A protein surface that mixes exposed hydrocarbon, backbone groups and acidic side chains sets a binder a problem: it has to cover the greasy parts without stranding the polar ones away from water. The site here, on a bacterial NIPSNAP domain-containing protein, was such a surface, built from helix, strand and loop. The binder was a nanobody, numbered sequentially along its chain, as was the target. All structures and outcomes were computed, with each effect judged by comparing predicted interfaces, and nothing was measured.

Target sequence: MDRGLWITWYDLPAAGRDAYLSWLHGAYVPKVLARPGVLWAAHYASEEKETVVLSGEKGRLKHVESGVVPAGDRFILLFGGEEAHVFANPTPAAFHAELPEKDRNMLAMRIGERANIMTEYSRVLGPAAGKPAPDMALSPGIQLGSFNAGSHEDEDELAAWYAQWRMPCMEKLPGCVRVRNLASVSGWAKHGILYEFTSVAARNEHFVHHESSNPEMEAWTDRVVRKLVHAPGSPSLAHRIWPPIKT

Starting nanobody: QVQLVESGGGSVQAGGSLRLSCVASGDTDSINSMGWFRQAPGKEREGVAALRIFYGLTYYADSVKGRFTVSLDNAKNTVYLQMNSLKPEDTALYYCAAADRPFVNFGRRGRVDYWGQGTQVTVSA

Here is the predicted structure of the unmutated complex.
Amino acid sequence: MDRGLWITWYDLPAAGRDAYLSWLHGAYVPKVLARPGVLWAAHYASEEKETVVLSGEKGRLKHVESGVVPAGDRFILLFGGEEAHVFANPTPAAFHAELPEKDRNMLAMRIGERANIMTEYSRVLGPAAGKPAPDMALSPGIQLGSFNAGSHEDEDELAAWYAQWRMPCMEKLPGCVRVRNLASVSGWAKHGILYEFTSVAARNEHFVHHESSNPEMEAWTDRVVRKLVHAPGSPSLAHRIWPPIKT
Amino acid sequence: QVQLVESGGGSVQAGGSLRLSCVASGDTDSINSMGWFRQAPGKEREGVAALRIFYGLTYYADSVKGRFTVSLDNAKNTVYLQMNSLKPEDTALYYCAAADRPFVNFGRRGRVDYWGQGTQVTVSA
Repeated sequence: MDRGLWITWYDLPAAGRDAYLSWLHGAYVPKVLARPGVLWAAHYASEEKETVVLSGEKGRLKHVESGVVPAGDRFILLFGGEEAHVFANPTPAAFHAELPEKDRNMLAMRIGERANIMTEYSRVLGPAAGKPAPDMALSPGIQLGSFNAGSHEDEDELAAWYAQWRMPCMEKLPGCVRVRNLASVSGWAKHGILYEFTSVAARNEHFVHHESSNPEMEAWTDRVVRKLVHAPGSPSLAHRIWPPIKT
Repeated sequence: QVQLVESGGGSVQAGGSLRLSCVASGDTDSINSMGWFRQAPGKEREGVAALRIFYGLTYYADSVKGRFTVSLDNAKNTVYLQMNSLKPEDTALYYCAAADRPFVNFGRRGRVDYWGQGTQVTVSA
């Protein structure tokens, strides 16, 4: 029922950051959560680039050339809705235009802002999925991919690899809560993938080397990943800063 | 299977105050929203106040902002509606409501999973 996502990547200056965060969490997020069909909100801080451990061979990831899309990646704001049209009625731009001047001035602090309205087209639950889990909040740790593939043939292989290998693997991966395949309704890039973990540490412990005992599948993953062109900073590894992680 | 039981209704003169209570019992772990709706004779049921439990956020109909306060006591599974500066227009049957998702249409009877029996509030001029 929460198949629509509105995702925003951006940076913040050091000056005024605390005031922005207080405003975002205390005023802006509650306004969006009051909209019909908006179900949840979560705000993430990306891990420092030096601490991110990626799976597979170094250098296999490709990123879009500098200047092609906005490059902010230090903060990720996500809203979930019943469906993607929730975030097109009104659109983000139209919604922001109707906000008071104070709110618009705070939004203007965002650097390199990139927004994407997405629809989920598949999901799997991992071993750490909660029971019962009545809240709609996202997990404490996430890995978020934002990328395009090349040809139609490349997209078919990506889809096959997700359906046959990656998604089934995540159903069994310790510390994995949920994984969602995303497609863009509006914004760059066409494809998204949202992994949820109990923590960034759990992702680092269990995800990074999960294919090492299966060389044939590891080679397939390498071929698929080498055909993707990522947004700046993708894949993002991030921890939730709002709602705060308890304990 | 959630049961909601309201109390605290009654008669009061305009300008007075009342406090409504709603005790939730049963499988309350599934509830993400609680709130209050009301229905005056001959009118449609309308939303009054709502609480998003996980986020600790409260929302009010424009007609009651500044006068009514919704709150939750998690230890008692009880939601309250403090009604101050009451007006004759507030006369209605007040219902407690709960859902496992946010109320979609706050100003109207939306996607509510559980209703209480209602408690009458009457405000004399």

The starting design, which served as the first reference, made most of its contacts through CDR2, while in CDR3 its Pro102 lay against target Leu39 and its Arg111 paired with target Glu82.

With Y59K installed in CDR2, the binder was predicted to be inferior. Tyr59 had hydrogen-bonded to the backbone of target Pro30 and rested against Ala34, both helical residues. With lysine, no reliable binding arrangement emerged, perhaps because a flexible, charged chain could not replace a flat ring on this nonpolar patch.

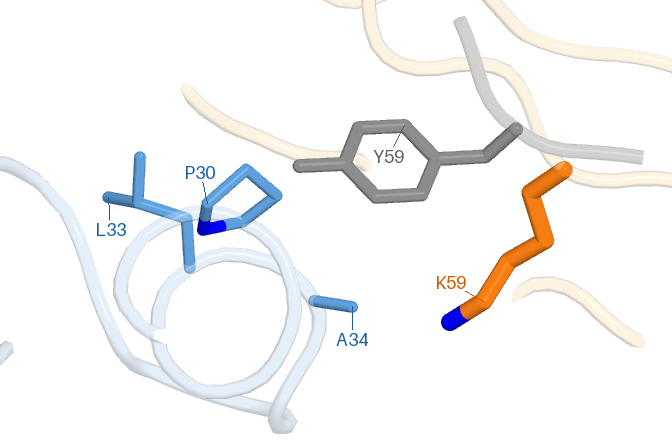
Y59K beside target Pro30, Leu33 and Ala34, with the old side chain gray, the new one orange and target residues blue. Each close-up shows one of several predicted models, with close polar atoms joined by dashes; some don't hold up in repeat predictions, and the text doesn't count them.

Relative to the reference, A99G/P102H in CDR3 seemed to favor complex formation. Position 99 had no consistent contact before or after. His102 traded proline's nonpolar contact with target Leu39 for a hydrogen bond to the backbone of Val38, while binder Tyr55 lost its bond to the backbone of target Ala41. Neither swap could be credited alone, and the pair was carried forward.

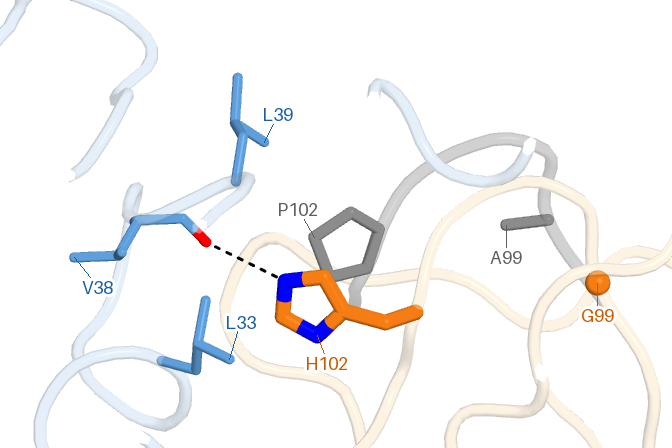
A99G/P102H with target Leu33, Val38 and Leu39.

F54R in CDR2 was expected to lower affinity sharply. Phe54 had nestled against target Pro134, Ala137 and Pro243, and the arginine variant could not be placed with confidence. These loop residues offer hydrocarbon surface, which presumably made poor company for a positive charge.

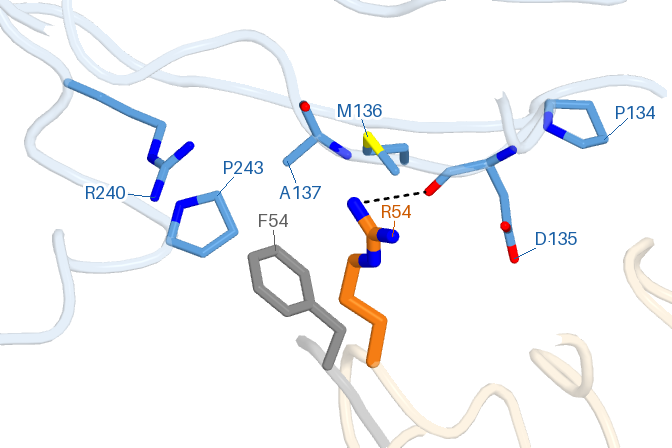
F54R near target Pro134, Asp135, Ala137 and Pro243.

Variant L57Q/R109K behaved in the prediction as a badly compromised binder, with no dependable pose. Leu57 in CDR2 had touched target Pro30 and Trp242, whereas Arg109 in CDR3 had no regular partner. A polar amide on that hydrophobic patch was the likelier culprit, though this step did not separate the swaps.

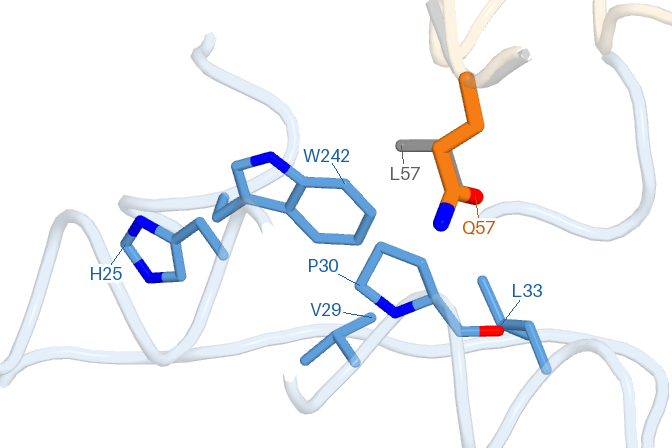
L57Q, laid onto the earlier pose, near target Pro30, Leu33 and Trp242.

The Y55L/Y59E variant probably bound far worse. In the reference, Tyr55 of CDR2 lay against target Trp40, Asp135, Trp242 and Pro243 and hydrogen-bonded to the Asp135 backbone, while Tyr59 touched Pro30 and bonded to its backbone. Replacing both rings left the complex ill-defined, and either loss could have been responsible.

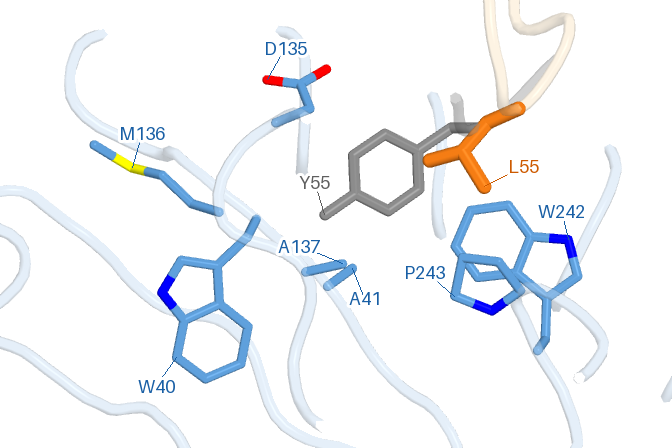
Y55L, laid onto the earlier pose, among target Trp40, Asp135, Trp242 and Pro243.

R52T left the binder much weaker by prediction, with its placement uncertain. Arg52 in CDR2 had formed a hydrogen bond to the backbone of target Leu39 and a salt bridge with Asp135. Short, neutral threonine probably lacked both the reach and the charge to link that strand and loop.

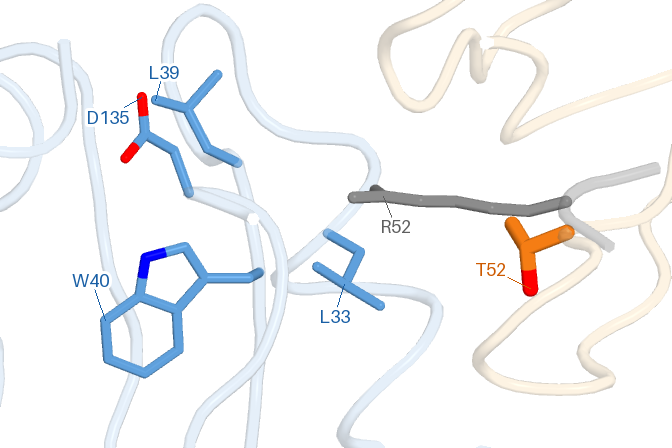
R52T near target Leu39, Trp40 and Asp135.

With Y55F installed, the modelled binder proved far inferior and had no trustworthy pose. Phenylalanine kept the ring that had met target Trp40, Trp242 and Pro243, and lacked only the hydroxyl. That pointed to the hydrogen bond with the Asp135 backbone as important: even in a greasy setting, one polar group can matter greatly.

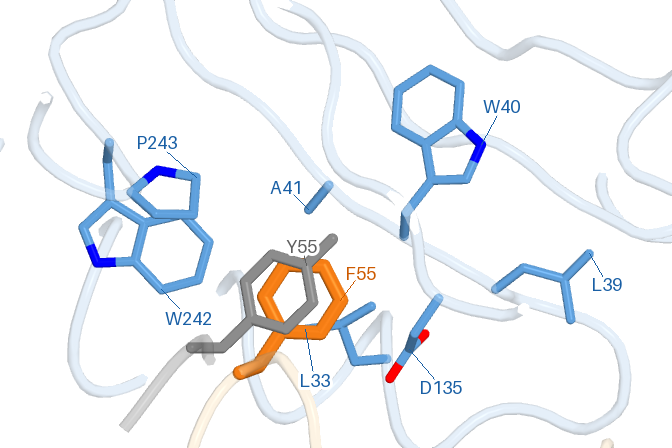
Y55F among target Trp40, Asp135, Trp242 and Pro243.

Against the reference, Y55F/L57F seemed to disfavor complex formation strongly. Beyond removing the hydroxyl, it put a bulkier ring where Leu57 had met target Pro30 and Trp242, and no convincing complex resulted. Since Y55F alone had fared similarly, the step showed only that Phe57 offered no rescue.

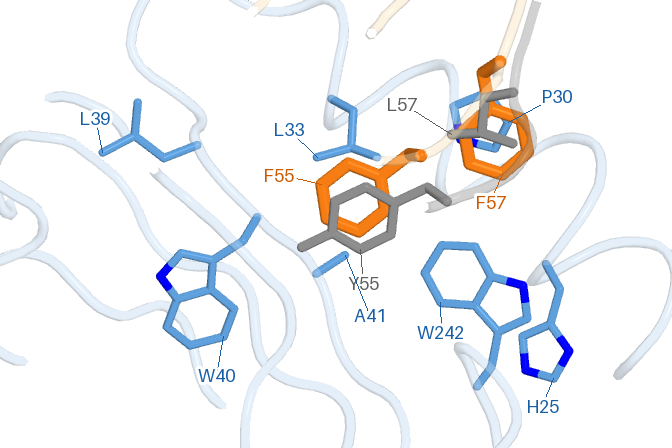
Y55F/L57F with target Pro30, Leu33, Trp40 and Trp242.

L57I was expected to raise affinity, and it joined the reference. Isoleucine touched target Pro30 and Trp242 just as leucine had. Elsewhere, binder Phe54 gained contact with target Asp135, and Arg101 in CDR3 came to lie against target Leu39 and form a salt bridge with Asp135. Branching closer to the backbone may have adjusted how the loops sat while preserving the hydrophobic fit.

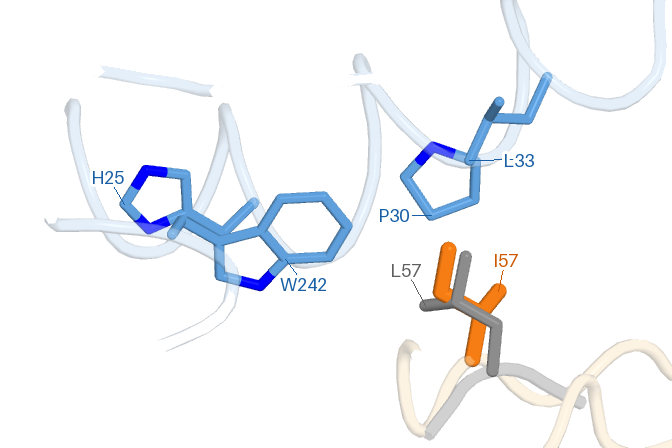
L57I near target Pro30, Leu33 and Trp242.

Variant R52N/F54Y behaved as a severely compromised binder in the model, which found no secure pose. Asparagine lacked the length and charge with which Arg52 had engaged target Leu39 and Asp135, and tyrosine added a hydroxyl to the ring lying by Pro134, Ala137 and Pro243. Given the earlier R52T result, losing arginine might have sufficed, so Tyr54 could not be judged.

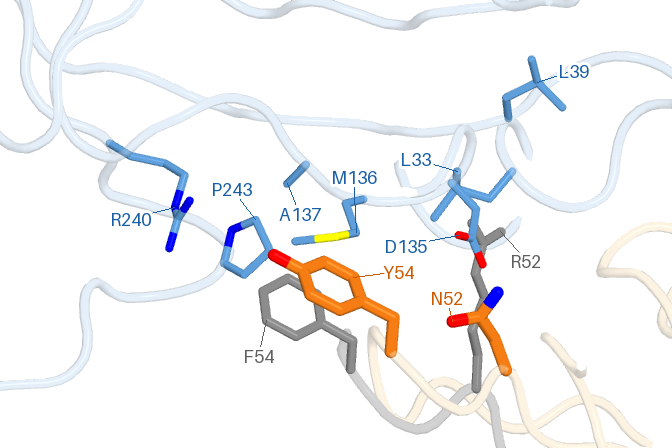
R52N/F54Y near target Leu39, Asp135, Ala137 and Pro243.

The Y55D variant probably bound much more weakly, and its position on the target was unresolved. Aspartate removed the ring from beside target Trp40 and Trp242 and was probably too short to reach the Asp135 backbone. It may also have been repelled by that residue's negative charge.

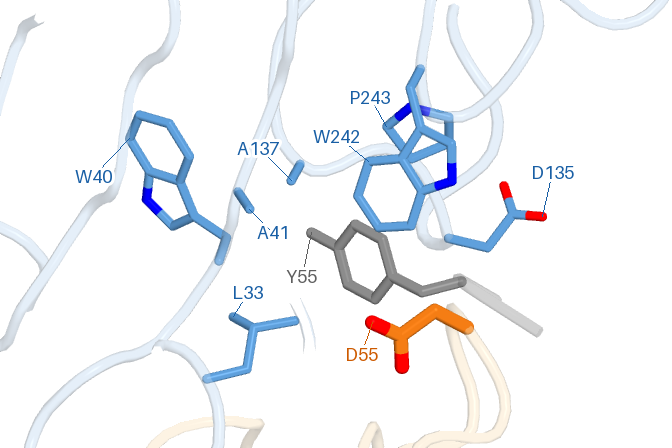
Y55D among target Trp40, Asp135, Trp242 and Pro243.

R52V left a far weaker predicted binder. Valine made no lasting contact where arginine had held target Leu39 and Asp135, and the nanobody shifted. Its Phe54 and Tyr55 both let go of Asp135; Tyr55 instead met target Leu33 and the Ala41 backbone, and Val104 in CDR3 met Ala34. These new contacts did not compensate, suggesting that Arg52 had helped hold CDR2 against the Asp135 loop.

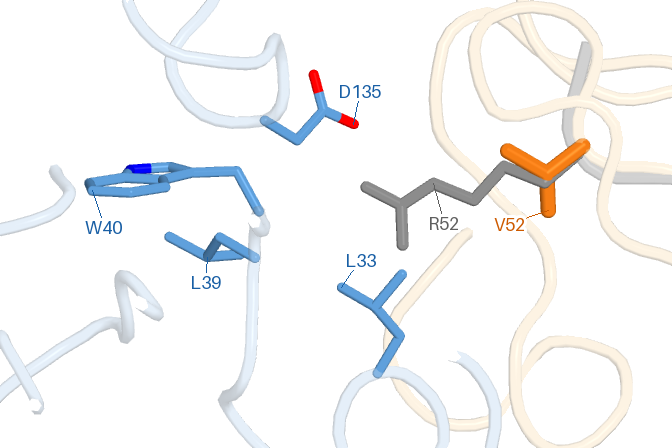
R52V near target Leu39, Trp40 and Asp135.

With Y55I installed, the binder was computed to be far inferior, without a credible pose. Isoleucine was hydrophobic, but it had neither a flat face for target Trp40, Trp242 and Pro243 nor a hydroxyl for the Asp135 backbone. As with phenylalanine, greasiness alone appeared insufficient.

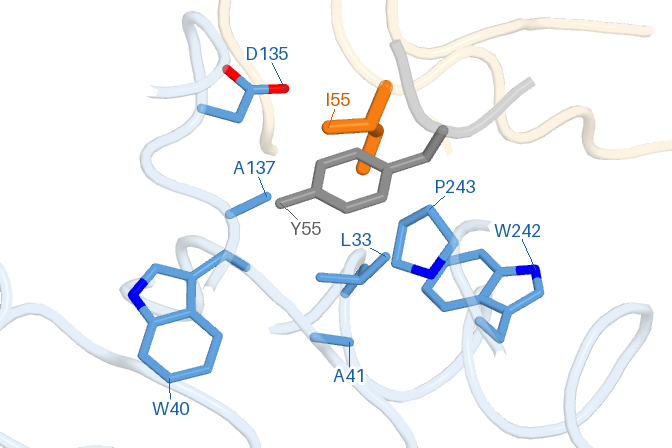
Y55I among target Trp40, Asp135, Trp242 and Pro243.

Compared with the reference, H102I in CDR3 seemed to favor the complex, and it was kept. His102 by then only grazed target Gly37, Val38, Leu39 and Glu82, and isoleucine had no persistent partner. Binder Phe103 gained contact with target Ala34, but Arg101 lost its Asp135 salt bridge and its contact with Met136, and Asn105 lost a hydrogen bond to the Ala34 backbone. The loop may have settled differently, though these contacts did not really explain the gain.

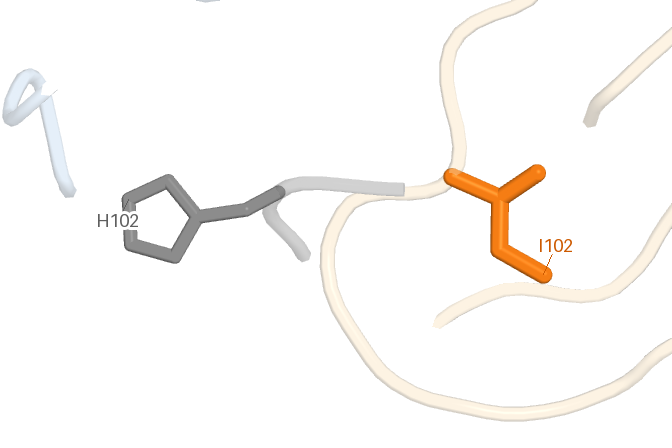
H102I, with the old binder laid onto the new pose and no target residue close enough to draw.

R52Y/Y55W was expected to reduce affinity greatly, and it yielded no well-defined complex. Tyrosine could not reproduce the salt bridge from Arg52 to target Asp135, and tryptophan put a larger ring system, without the hydroxyl, beside Trp40 and Trp242. Both positions had already been sensitive to single swaps, so the blame could not be divided.

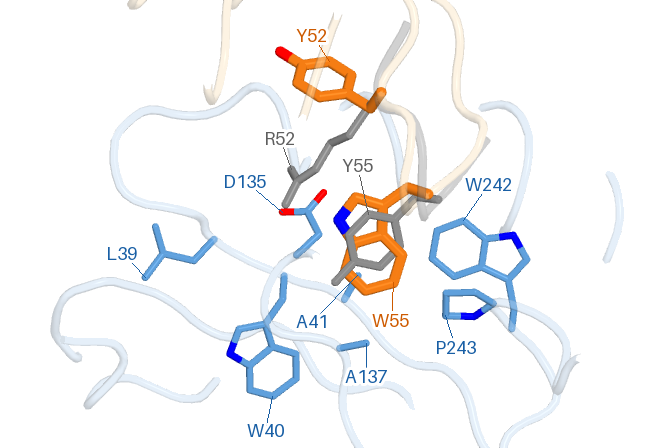
R52Y/Y55W, laid onto the earlier pose, near target Leu39, Trp40, Asp135 and Trp242.

Variant F54V behaved, computationally, as a heavily compromised binder. Valine still touched target Asp135 but no longer reached Pro134, Ala137 or Pro243. Binder Asn32 picked up Pro134, and Tyr55 gained Leu33 and a bond to the Ala41 backbone, without making up the loss. Together with F54R, this suggested that the position needed a side chain both large and nonpolar.

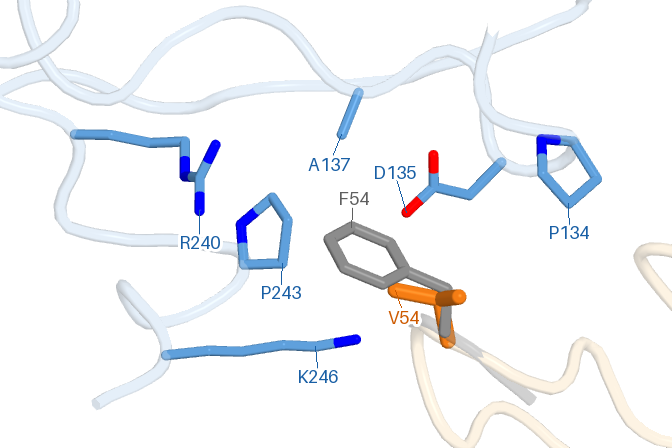
F54V near target Pro134, Asp135, Ala137 and Pro243.

The N32R variant, altered in CDR1, probably bound about equally well, and the reference stayed unchanged. Arginine rested against target Asp135 as asparagine had, but formed no salt bridge. Being near an opposite charge evidently did not guarantee a useful pairing.

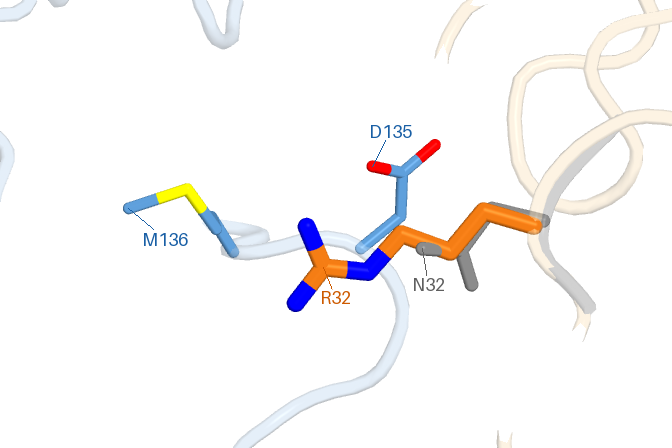
N32R beside target Asp135 and Met136.

The best design overall therefore carried A99G/L57I/P102I. It was predicted to bind far better than the start, with a confidently modelled interface.

Final nanobody: QVQLVESGGGSVQAGGSLRLSCVASGDTDSINSMGWFRQAPGKEREGVAALRIFYGITYYADSVKGRFTVSLDNAKNTVYLQMNSLKPEDTALYYCAAGDRIFVNFGRRGRVDYWGQGTQVTVSA

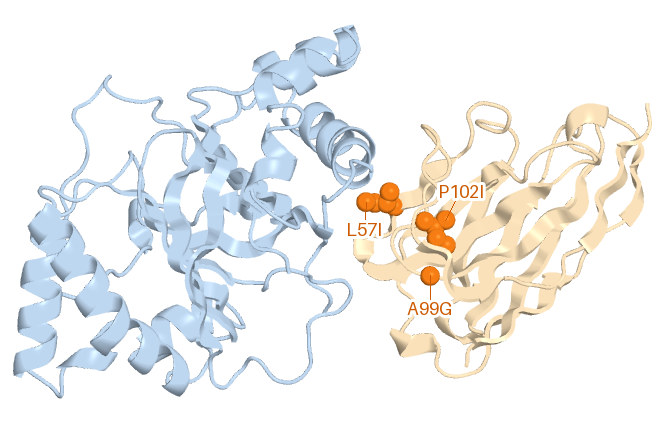
The whole final complex, with the target pale blue, the binder pale orange and side chains that differ from the start as orange spheres.

For this target, the predictions favored a binder anchored by CDR2. Position 52 called for arginine, linking the target's Leu39 backbone to Asp135. Position 54 favored a large nonpolar ring over Pro134, Ala137 and Pro243, and position 55 favored tyrosine, apparently for both its ring against Trp40 and Trp242 and its hydroxyl at the Asp135 backbone. Isoleucine at 57 suited Pro30 and Trp242, and tyrosine at 59 supplied both packing and a backbone hydrogen bond at Pro30.

The predictions allowed more freedom at binder position 32 and in CDR3, where isoleucine was preferred to histidine at 102 and Phe103 covered target Leu33 and Ala34. Binder Asp100 remained close to the like-charged target Asp135, a possible liability that went untested. The changes they argued against were putting charge on the hydrophobic patches, shortening the side chains at 52 or 54, and removing the Tyr55 hydroxyl.